# Side-chain replacements in a nanobody directed at an enoyl-CoA hydratase/isomerase family protein

The target was an enoyl-CoA hydratase/isomerase family protein from Alphaproteobacteria. Its binding site was mostly helical, with alanine, glycine and leucine surfaces set among polar and charged side chains.

Target sequence: MTAKRVLSEHRTLPSGRLVADILLHAATRCNSLEPQILGELQTAFADALSAKAAFVTLTGDGRHFSTGGDVEAFHEAGDRYGYAERLVGQLQAIVGGMLASNAIIVAAAQGATTGGSAGLLFAADLVIMSEDAFLQPYYAEVGFAPDGGWCALLPERIGAGRALAVQLENRRIPARDALAFGIANRIVPADQLQSALAETVERLDADHVVDAMIAAKRLVWDEGRLDQIANRLAAEHAAFCAEIVKPGTERGMARFLSAL

The binder was a 122-residue nanobody that met this site through its CDR2 and CDR3 loops.

Starting sequence, numbered sequentially: QVQLVESGGGLVQAGGSLRLSCAASGLTFSYYDFGWFRQAPGKEREFVAAIFLDGFTYYADSVKGRFTISRDNSKNTQYLQMNSLKPEDTAVYYCAAARLFNIVDPERYRYWGQGTQVTVSS

None of these nanobodies was made or assayed, and all structures and binding effects were computed. Each step applied one or more replacements to the incumbent, the best design up to that point.

## 1. D54N/F101I

In CDR2, D54 hydrogen-bonded to target Q42 and lay against target G89 and Q90, while F101 in CDR3 only grazed target G97 and A100. With D54N/F101I, the design ranked higher than the starting one and became the incumbent.

N54 kept only the contact with target G89, and I101 brushed target G97. The sparser contacts did not explain the gain. Removing a partly buried charge or a poorly seated ring may have helped, but neither replacement was tested alone.

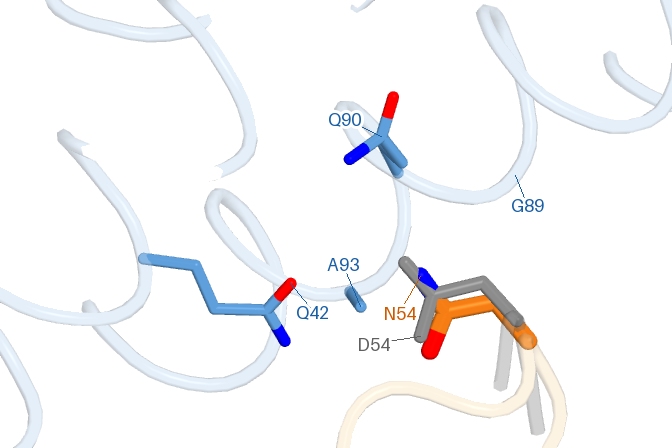
D54N near target Q42, G89, Q90 and A93, with the old side chain in gray, the new one in orange and target residues in blue. Each close-up shows one of several predicted models, with close polar atoms joined by dashes; the text counts only contacts that most of the models share.

## 2. Y58F/R110V

Y58 in CDR2 rested on target A46, D47 and S50 and hydrogen-bonded to D47. R110 in CDR3 formed salt bridges with target E223 and D227. Predicted affinity was far lower for Y58F/R110V, and the incumbent was retained.

F58 still met target A46 and D47 but lost the hydrogen bond and the S50 contact, while V110 scarcely reached target E223. Losing polar partners for the target's carboxylates was the likely cost, though it could not be divided between the positions.

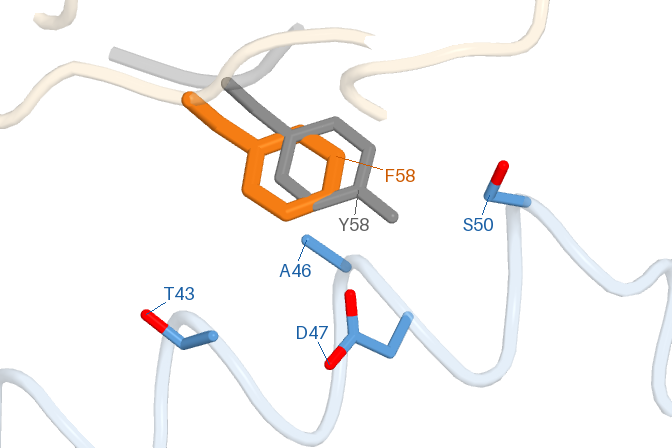
Y58F beside target T43, A46, D47 and S50.

## 3. N54L

Binder N54, which touched target G89, was replaced by leucine. The calculation strongly disfavored the change, so asparagine stayed.

L54 contacted target E85 and H237 instead, and binder Y58 picked up target T43. Since both aspartate and asparagine had fared better, the position probably suited a compact polar group more than a branched hydrocarbon pressed against polar neighbors.

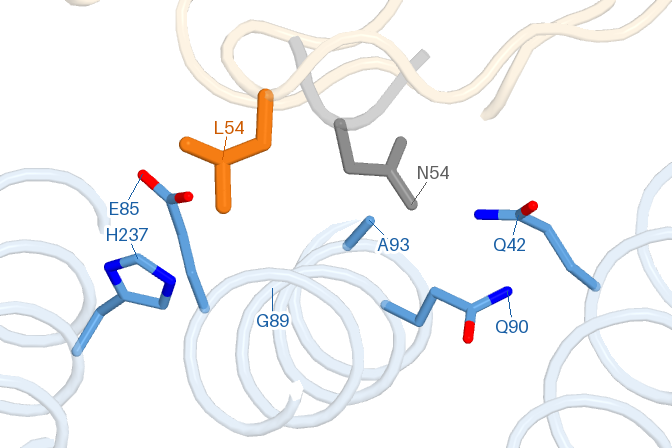
N54L with target Q42, E85, G89, Q90, A93 and H237.

## 4. N102D

The binder's N102, in CDR3, lay against target S101. Its replacement by aspartate was predicted to be beneficial and was carried forward.

D102 kept that contact, reached target L49 and hydrogen-bonded to the backbone of the target's own N102. Elsewhere, binder F56 gained contact with target A46, while binder F52 eased away from target A93. A carboxylate is a strong acceptor for backbone NH groups, so better anchoring to this target loop plausibly explained the gain.

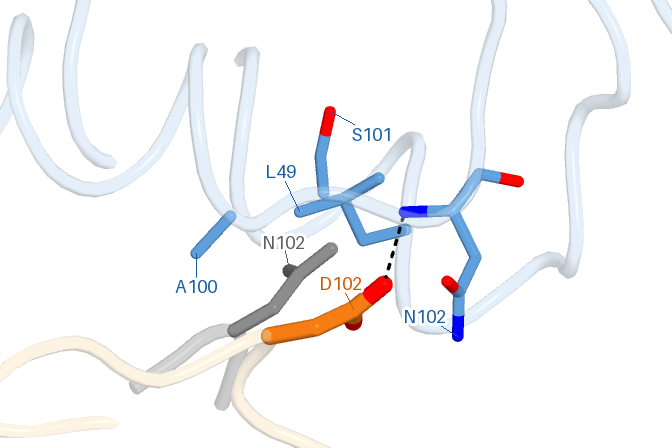
Binder N102D beside target L49, A100, S101 and N102.

## 5. F52M/I103P

F52 in CDR2 made only glancing contact with target Q42 and A93, and I103 in CDR3 sat against target A46. The F52M/I103P variant ranked far lower and was dropped.

No reliable binding geometry emerged, leaving the new contacts unknown. Proline could have distorted CDR3 by restricting its backbone, or flexible methionine could have removed support supplied by the aromatic ring.

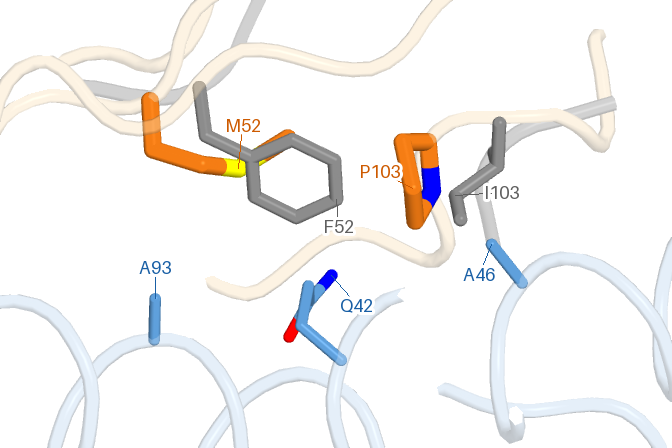
I103P and F52M with target Q42, A46 and A93.

## 6. F52Y/R99E

This step added a hydroxyl to binder F52, still at the edge of target Q42 and A93. It also reversed the charge of CDR3 residue R99, which touched target A230 and hydrogen-bonded to target N231. The pair was predicted to be strongly deleterious, and the incumbent stood.

The variant could not be placed on the target with confidence. Glutamate may have been repelled by the acidic helix bearing target E223 and D227, or the hydroxyl may have lacked room. Neither effect was isolated.

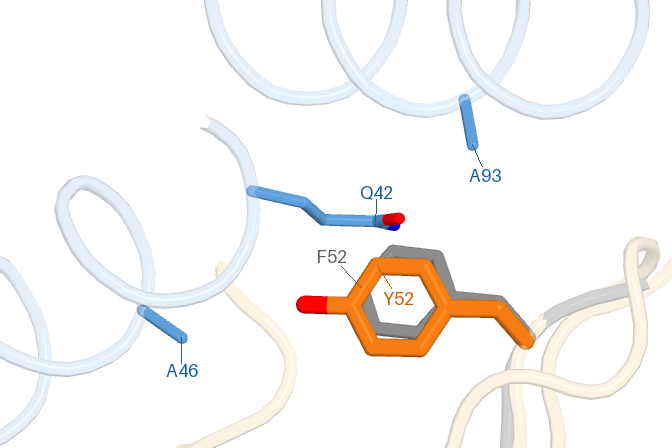
F52Y, laid onto the earlier design's pose, with target Q42, A46 and A93.

## 7. Y31R/D33N

Neither Y31 nor D33, both in CDR1, had a persistent contact with the target. The calculation favored Y31R/D33N, which became the incumbent.

R31 and N33 also lacked stable target partners, so direct contacts offered no explanation. The more positive net charge might have complemented acidic parts of the site, or the replacements might have influenced neighboring loops.

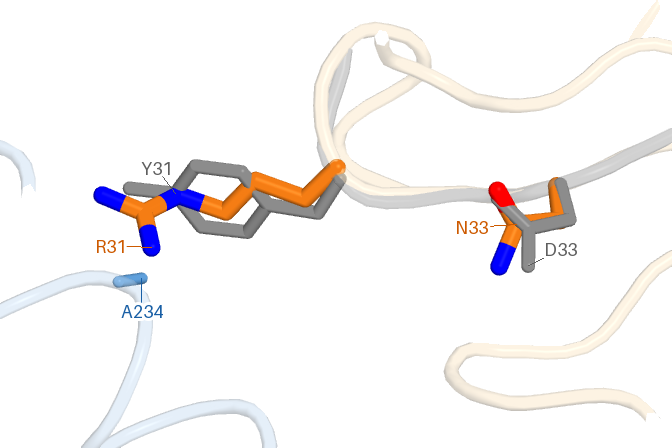
Y31R and D33N with target A234.

## 8. L100V

L100 in CDR3 occupied a nonpolar patch formed by target G96, L226 and A230. Shortening it to valine gave a much lower predicted affinity, and leucine was kept.

V100 touched target G96, A100 and L226 but no longer reached A230. Binder D105 also lost its salt bridge to target R218, and binder R108 its hydrogen bond to the backbone of target W221. Leucine's length probably let it span the adjacent helices while keeping the rest of CDR3 in position.

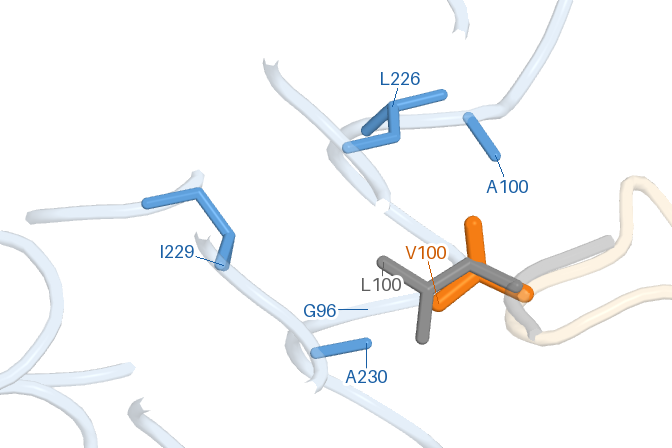
L100V among target G96, A100, L226, I229 and A230.

## 9. L53A/G55D

L53 and G55 lay in CDR2 without consistently touching the target. L53A/G55D was predicted to be roughly neutral and was not adopted.

A53 and D55 likewise stayed clear of the target, suggesting that these positions contributed little to the interface.

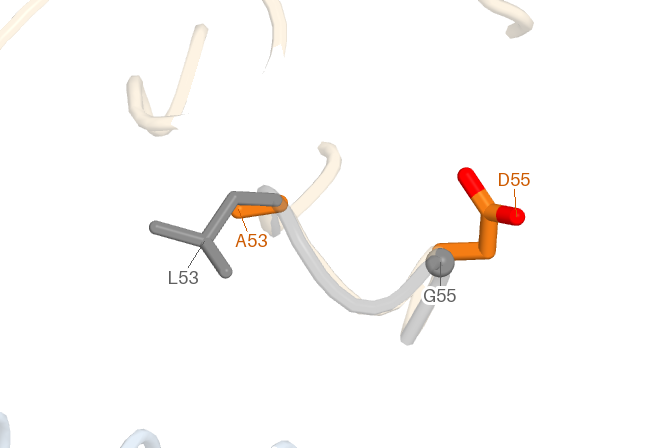
L53A and G55D, with no target residue near enough to be drawn.

## 10. R108W

In CDR3, R108 hydrogen-bonded to the backbones of target A100 and W221. It also lay against target A100 and R218, close to the latter's positive charge. With tryptophan in its place the design ranked lower, so arginine remained.

W108 kept the bond to target A100, hydrogen-bonded to target N102 and spread across target A100, S101, N102, R218 and L226. Binder D102 gained a backbone hydrogen bond with target A100. Broader contact and relief of charge repulsion did not account for the decline. The lost bond to target W221, or the cost of accommodating a bulky ring, may have outweighed them.

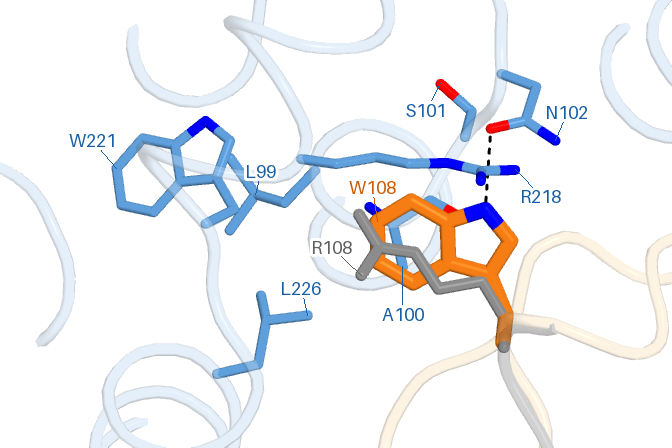
R108W with target A100, S101, N102, R218, W221 and L226.

## 11. R99T/D105Y

Binder R99 engaged target A230 and N231, while D105, also in CDR3, formed a salt bridge with target R218. R99T/D105Y was heavily disfavored by the calculation and was discarded.

T99 only skimmed target D227 and A230, and Y105 leaned on target N102 with the salt bridge gone. Binder F56 lost contact with target A46, and binder R108 lost its bond to target W221. A weakened polar network around CDR3 was the probable cause, with either replacement potentially responsible.

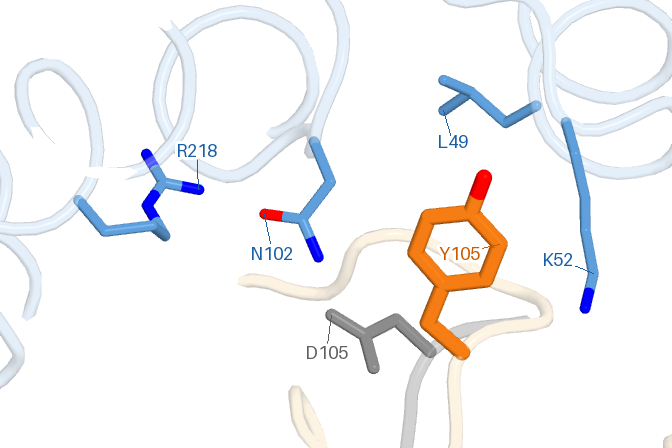
D105Y near target L49, K52, N102 and R218.

## 12. L100T/D105F

Threonine replaced binder L100, which sat on target G96, L226 and A230, and phenylalanine replaced binder D105, the partner of target R218. This design ranked far below the incumbent and was set aside.

Its pose was too uncertain for contacts to be assigned. In line with steps 8 and 11, a short side chain probably underfilled the nonpolar patch, while an aromatic ring could not supply the missing negative charge.

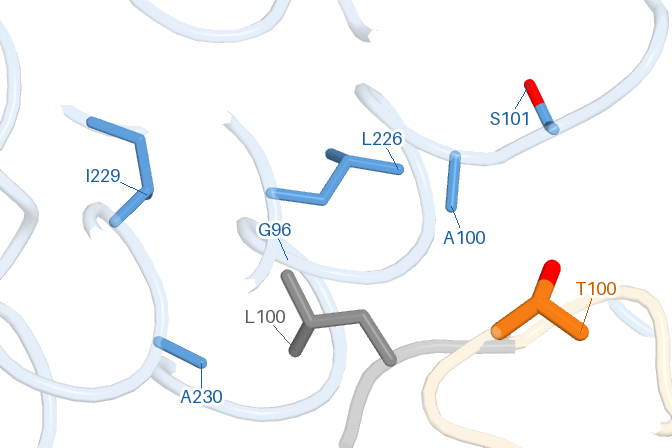
L100T with target G96, A100, S101, L226, I229 and A230.

## 13. L53A

Binder L53, which had no lasting target contact, was replaced by alanine on its own. Predicted affinity was essentially unchanged, and the incumbent was kept.

A53 did not engage the target either. Together with step 9, this suggested that the leucine side chain was dispensable and that G55D had also had little effect.

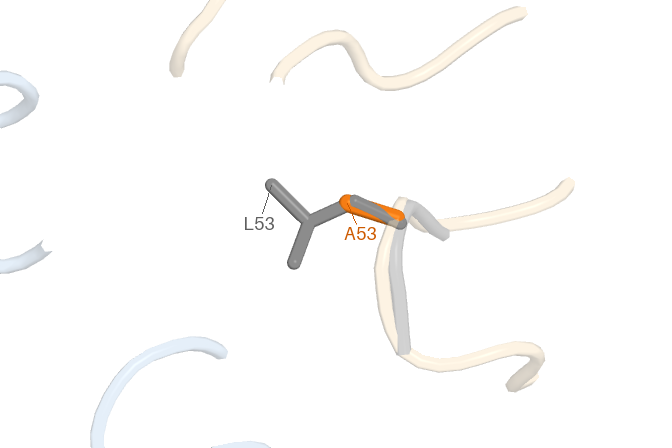
L53A, with no target residue close enough to be shown.

## 14. Y58L

Binder Y58 covered target A46, D47 and S50 and hydrogen-bonded to D47. Its replacement by leucine was predicted to be highly deleterious and was not retained.

L58 made only marginal contact with target Q42, T43 and A46. Binder F56 lost target T43 and A46, and binder I103 also lost A46. New contacts from binder F52, L100 and V104 to target Q42, I229 and L49, respectively, did not compensate. The tyrosine appeared to seat this part of the interface, its ring covering the helix and its hydroxyl engaging the carboxylate.

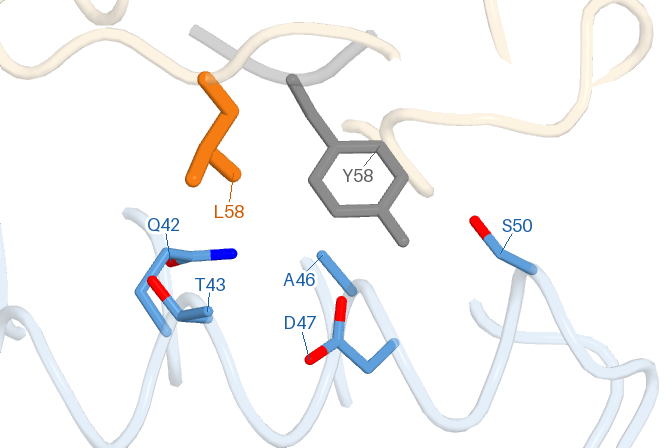
Y58L beside target Q42, T43, A46, D47 and S50.

## The final design and the target's preferences

The best design was the incumbent from step 7, Y31R/D33N/D54N/F101I/N102D. It ranked far higher than the starting design, and its interface was predicted with confidence.

Final sequence: QVQLVESGGGLVQAGGSLRLSCAASGLTFSRYNFGWFRQAPGKEREFVAAIFLNGFTYYADSVKGRFTISRDNSKNTQYLQMNSLKPEDTAVYYCAAARLIDIVDPERYRYWGQGTQVTVSS

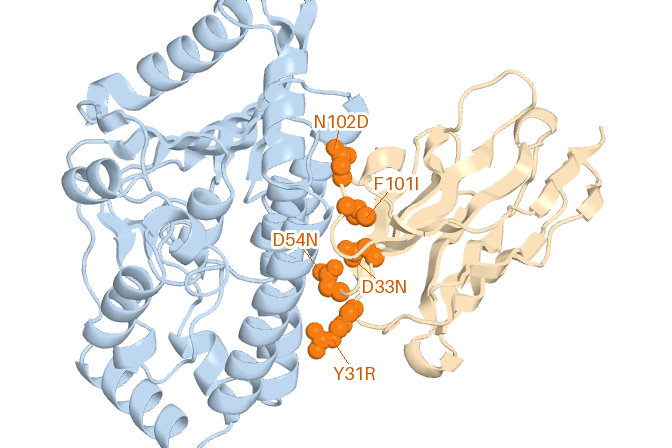
The final complex, with the target in pale blue, the binder in pale orange and side chains that differ from the start as orange spheres.

In CDR2, the predictions favored tyrosine at 58 over target A46, D47 and S50, and a compact polar residue at 54 beside target G89. Binder F52 and F56 added aromatic contacts whose individual value was not established.

In CDR3, they favored leucine at 100 for the nonpolar patch and aspartate at 102 for the target's loop backbone. Arginine was preferred to tryptophan at 108. Binder R99, D105 and R110 paired with target N231, R218 and E223, respectively, and appeared worth keeping, although each was changed only alongside another position. Away from the contacts, the CDR1 pair R31/N33 was favored, and binder positions 53 and 55 tolerated the replacements tried.

The predictions argued against shortening binder L100, placing leucine at 54 or 58, and trading the charged CDR3 contacts for hydrophobic or aromatic ones, even where the new side chain touched more of the target.